# Designing a nanobody against a NADAR domain-containing protein

The target is a NADAR domain-containing protein from the Patescibacteria group.

Target sequence: MNNQIGFYEGDFYSLSNFSAHEVVIEGVTYATAEHAYQVLKFSDSAQREKIKGAASAWLAREFGQSKKGRVENFDKIAVIKEIMRAKLLQHEDVRAALIKTGDSIILKNHPGDDGFWGCGADGTGQNVMGKIWMELRNEVAGKI

Starting nanobody, numbered sequentially along the chain: EVQLVESGGGLVQAGGSLRLSCVASGISFLSSAVAWYRQPPGNERDWVATIARLVTAQADSVKGRFTVSRDNAKNTLYLQMNSLEPEDTATYYCWDSDRKIWGQGTLVTVSS

All structures and mutation effects described here come from computational prediction, not from measurement.

## CDR1 and CDR2

Q: What happens when the nanobody takes S32T in CDR1 and A52G in CDR2?

A: The pair is predicted to destabilize the complex severely. In the starting design, S32 only grazes the target's E82, and A52 lightly touches target residues E82 and R85. The candidate has no reliable pose, so its contacts cannot be read. Glycine may loosen the loop, or threonine may crowd its neighbours, but the two effects cannot be separated.

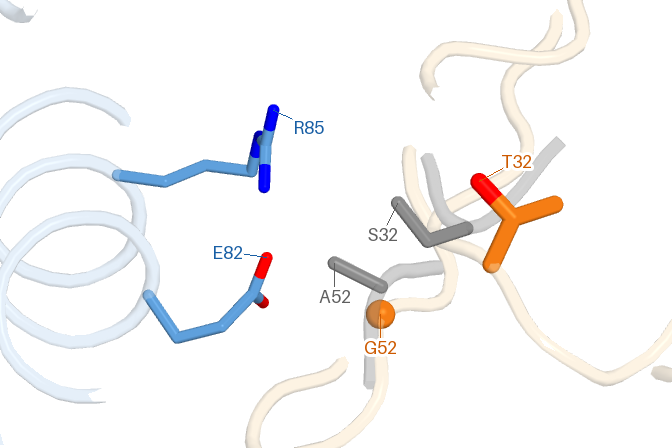
A52G and S32T near target residues E82 and R85, with old side chains in gray, new ones in orange and target residues in blue. Only one of the repeated predictions is pictured each time, with dashes for its possible hydrogen bonds; the text goes by what most predictions agree on, which may be fewer bonds.

Q: How does V34L in CDR1 fare?

A: It ranks lower than the start. The nanobody's V34 makes no consistent contact with the target, yet with leucine the binding pose becomes uncertain. This position usually points into a nanobody's core, so a longer side chain might disturb the support beneath the loop.

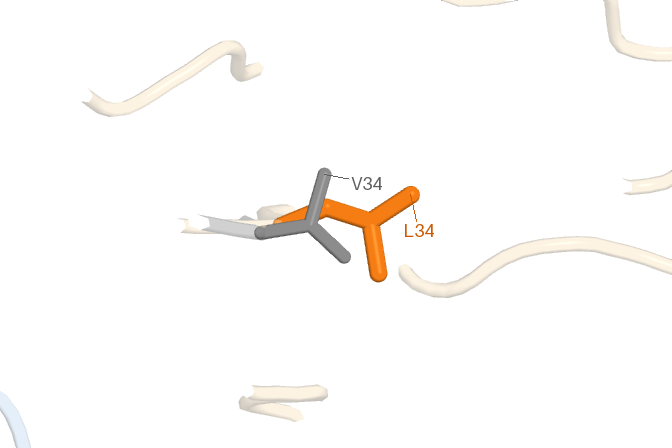
V34L, with no target residue close enough to draw.

Q: What about L54P in CDR2 together with D98T in CDR3?

A: The modelled interaction gets much weaker. The nanobody's L54 rests against target residues I25, E26 and E82 and forms a backbone hydrogen bond with E26, while its D98 lies near the target's similarly charged E139. No dependable pose emerges for the candidate. Proline has no backbone NH and restricts loop shape, which could outweigh any relief from removing the negative charge.

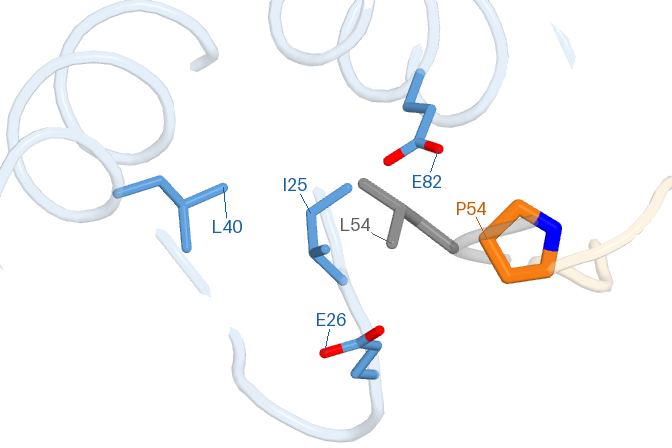
L54P beside target residues I25, E26, L40 and E82.

Q: What do the polar substitutions A33Q in CDR1 and L54N in CDR2 do?

A: They are expected to hurt badly. The nanobody's small A33 sits against the target's R85, and glutamine needs more room. Asparagine at 54 puts an amide where leucine offered a nonpolar surface to the target's I25. Either could be responsible, and the pose is too uncertain to tell.

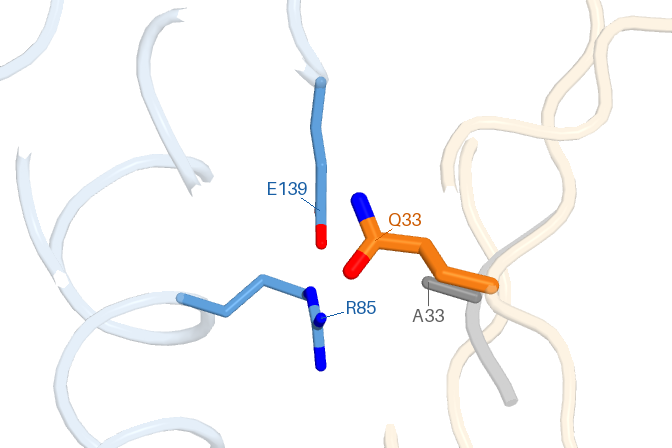
A33Q near target residues R85 and E139, with the candidate laid onto the earlier design's pose.

Q: And A33V combined with A52Y?

A: The modelled interface deteriorates. Both nanobody alanines lie by the target's R85, with A52 also brushing E82, and both replacements add bulk. Crowding is a plausible cause, though the candidate finds no clear pose that would confirm it. The starting design remains the best so far.

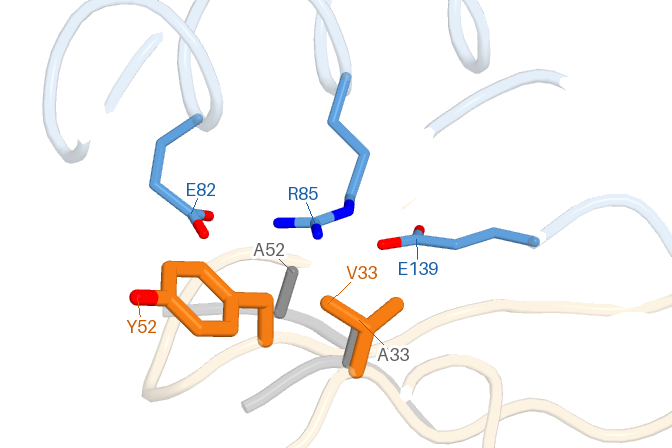
A33V and A52Y near target residues E82, R85 and E139, with the candidate laid onto the earlier design's pose.

Q: What does L54F do on its own?

A: It is predicted to stabilize the complex greatly, and the candidate becomes the best design so far. Phenylalanine keeps leucine's contacts with target residues I25 and E82, gives up the packing and backbone hydrogen bond with E26, and reaches L40 and I83. The larger ring probably fills this mostly hydrophobic pocket more completely.

The pose also shifts. The nanobody's Y37 gains a hydrogen bond to the backbone of target E139, V55 meets target L89, and W95 takes over from W47 against target I144. Nanobody residues R45 and W47 lose their backbone hydrogen bonds to the target's K143.

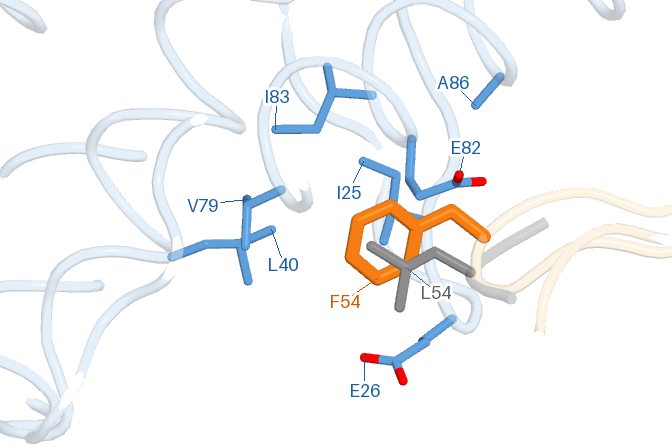
L54F among target residues I25, E26, L40, V79, E82, I83 and A86.

Q: With phenylalanine carried forward, what follows from A33N plus F54L?

A: This candidate ranks lower. The nanobody's N33 leans on the target's R85, which alanine hardly touches in this pose, and hydrogen-bonds to E139. Meanwhile, L54 returns to the target's E26 and leaves L40 and I83. The pose shifts, undoing the Y37, V55 and W95 contacts that came with phenylalanine, while the nanobody's Y37 and R45 bond to the target backbone at A141 and K143. The new polar contacts apparently do not make up for the losses.

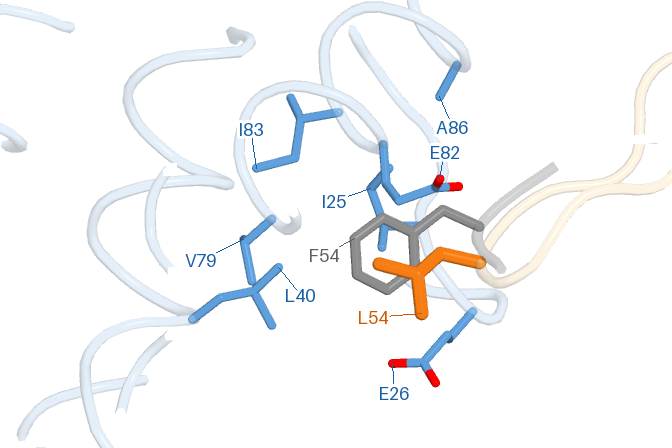
F54L among target residues I25, E26, L40, V79, E82, I83 and A86.

## The outer parts of CDR1 and CDR3

Q: What is the effect of L30S in CDR1 with R99H in CDR3?

A: The modelled interaction gets stronger, so both mutations join L54F in the best design so far. Neither nanobody position contacts the target consistently, before or after. Elsewhere, the nanobody's S97 gains a hydrogen bond to the target's E139. The loops may settle differently, but the contacts do not reveal which mutation matters or why.

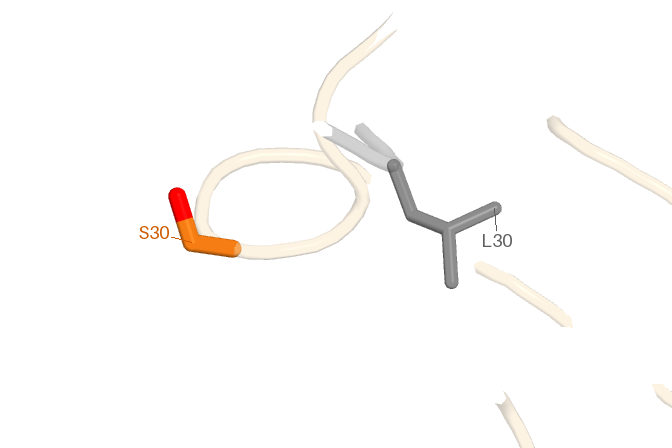
L30S, with the old nanobody laid onto the new pose and no target residue close enough to draw.

## CDR2 and the target's helical face

Q: How does the design respond to F54L and V55A together?

A: The modelled interface deteriorates sharply. Leucine at nanobody position 54 touches target residues I25, E26 and E82 but misses L40 and I83. Next door, valine spans the target's R85, A86 and L89, whereas alanine reaches only A86. The nanobody's S97 also loses its hydrogen bonds to target R85 and E139. Shrinking both side chains probably leaves this face poorly covered.

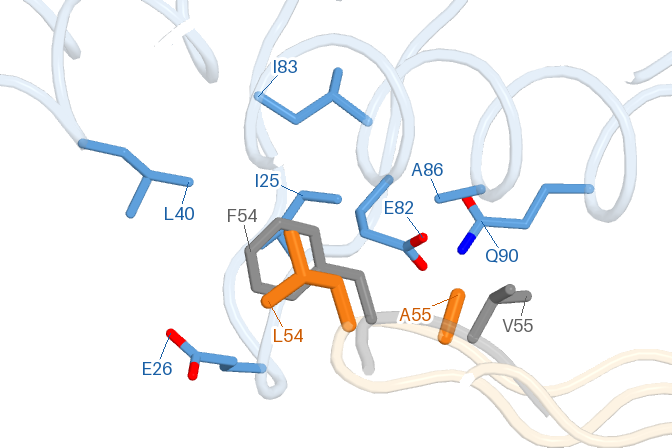
F54L and V55A beside target residues I25, E26, L40, E82, I83, A86 and Q90.

Q: What if F54L is the only mutation?

A: It ranks far lower. Leucine recovers the backbone hydrogen bond with the target's E26 but again loses L40 and I83. The nanobody's V55 also slips off target R85 and L89, and Y37 off target G142. With position 54 isolated, this suggests that the ring both fills its pocket and helps seat other residues.

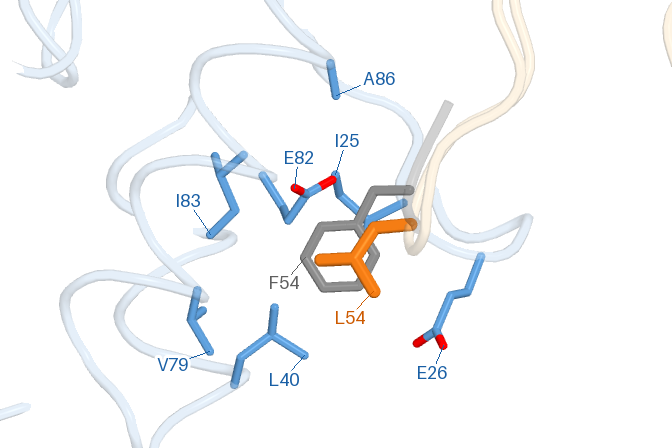
F54L with target residues I25, E26, L40, V79, E82, I83 and A86.

Q: What comes of V55S in CDR2 alongside S97N in CDR3?

A: A large destabilization of the complex is predicted. Serine at 55 keeps only the target's A86, dropping R85 and L89 just as alanine does. At 97, serine's hydrogen bonds to target R85 and E139 give way to glancing asparagine contacts with K81, R85 and E139. The nanobody's W102 also loses a hydrogen bond to the backbone of target I144. Both mutated sites give something up, so neither can take the blame alone.

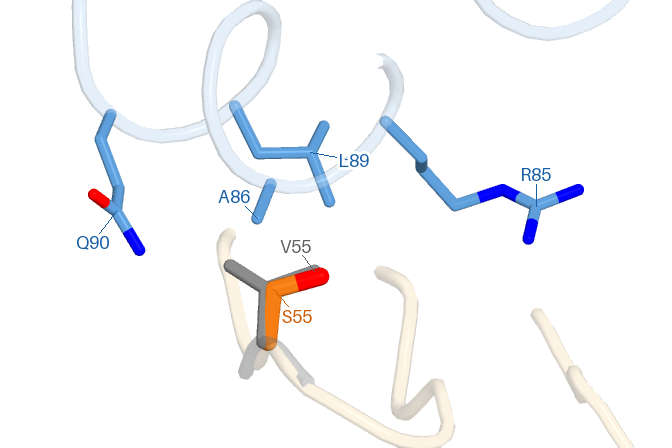
V55S beside target residues R85, A86, L89 and Q90.

Q: How about pairing F54L with A57D in CDR2?

A: The modelled interaction becomes far weaker, and no trustworthy pose remains. The nanobody's A57 lies against the target's L89, a hydrophobic neighbour that is likely a poor match for charged aspartate. However, removing the F54 ring from its pocket is already costly in this design, so aspartate's share is unknown.

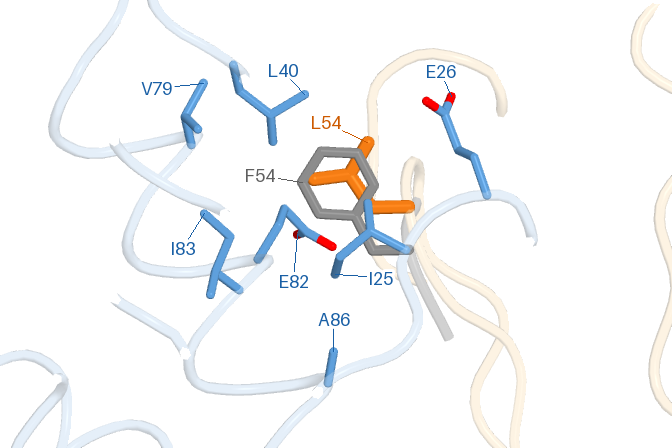
F54L shown against target residues I25, E26, L40, V79, E82, I83 and A86.

## Positions 33 and 54, near the target's E82

Q: What do F29I and A33T, both in CDR1, bring?

A: The pair is expected to help, and both are carried into the best design so far. Nanobody position 29 has no stable target contact with either side chain. T33 rests on the target's R85 as alanine did, and its hydroxyl may suit those polar surroundings. The nanobody's hydrogen bonds from S97 to target R85 and from W102 to target I144 disappear, so the contacts do not explain the gain, and neither mutation can be credited alone.

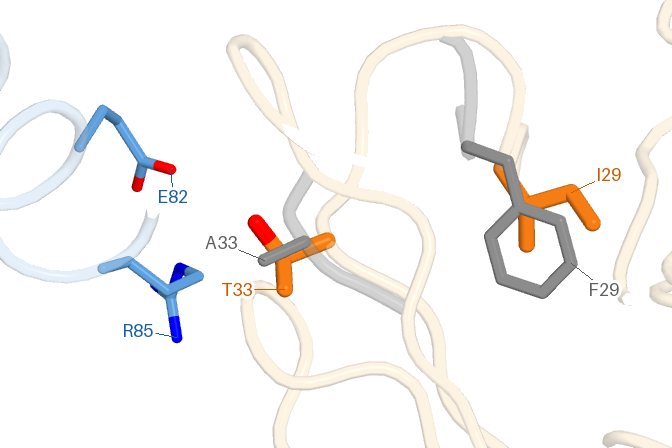
A33T and F29I, with target residues E82 and R85.

Q: What happens with T33I?

A: The candidate ranks much lower. Isoleucine still lies against the target's R85, but the nanobody's V55 loses its own contact with that arginine. Isoleucine is branched like threonine, yet larger and without a hydroxyl, so extra bulk or lost polarity may unsettle the packing here.

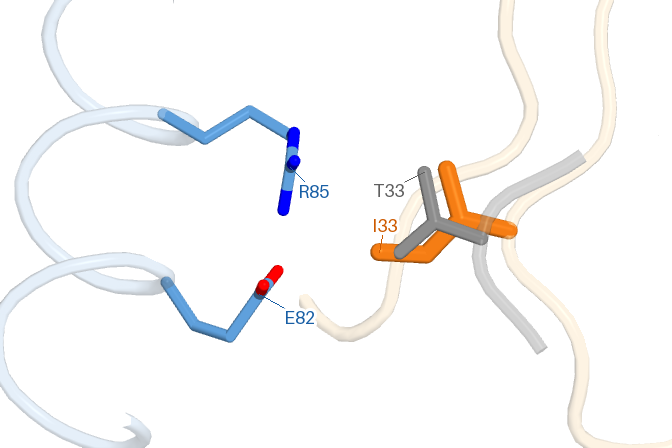
T33I beside target residues E82 and R85.

Q: How does F54L fare in the design carrying I29 and T33?

A: It is predicted to destabilize the complex strongly. Phenylalanine nestles among target residues I25, L40, E82 and I83, whereas the leucine candidate has no well-defined pose. The interface still appears to depend on the ring.

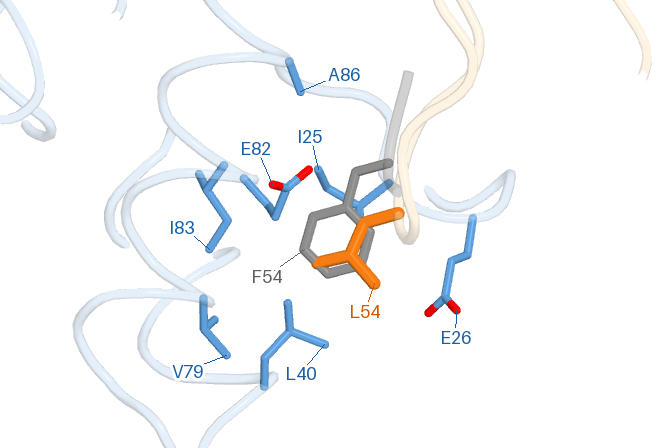
F54L at the site formed by target residues I25, E26, L40, V79, E82, I83 and A86.

## What this target wants from a binder

The best design overall carries F29I, L30S, A33T, L54F and R99H. It ranks far above the start, and its interface is predicted with confidence.

Final sequence: EVQLVESGGGLVQAGGSLRLSCVASGISISSSTVAWYRQPPGNERDWVATIARFVTAQADSVKGRFTVSRDNAKNTLYLQMNSLEPEDTATYYCWDSDHKIWGQGTLVTVSS

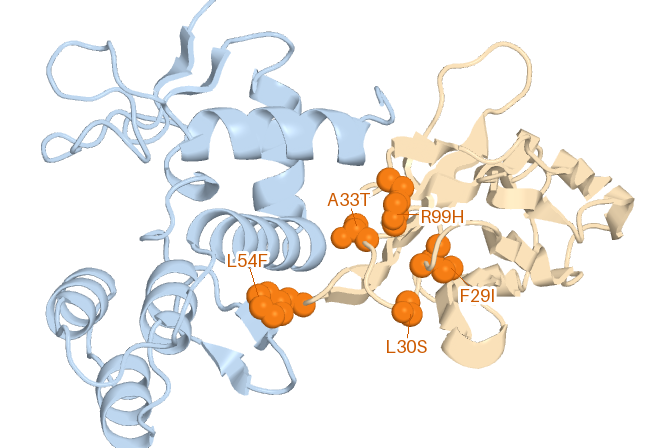
The whole final complex, with the target in pale blue, the nanobody in pale orange and side chains that differ from the start as orange spheres.

Above all, the predictions favor phenylalanine at nanobody position 54, reaching target residues I25, L40, E82 and I83. Beside it, they favor nonpolar coverage of the target's helix, with V55 across R85, A86, L89 and Q90, and the nanobody's W47, T50 and A57 around target L89. Against the target's R85, a compact side chain such as threonine suits position 33.

The target's C-terminal end is met largely by aromatic residues. The nanobody's Y37, W95 and W102 surround target I144, while Y37 and S97 hydrogen-bond to target E139. These aromatics are never varied, so their importance is inferred from contacts alone. The same goes for the nanobody's D60, which forms a salt bridge with target R95 despite lying near the negative E92.

The predictions most clearly disfavor leucine in place of F54, isoleucine at 33 and leucine at 34. Smaller residues at 55, aspartate at 57, asparagine at 97 and replacements for A52 also warrant caution, though each appears only alongside another mutation.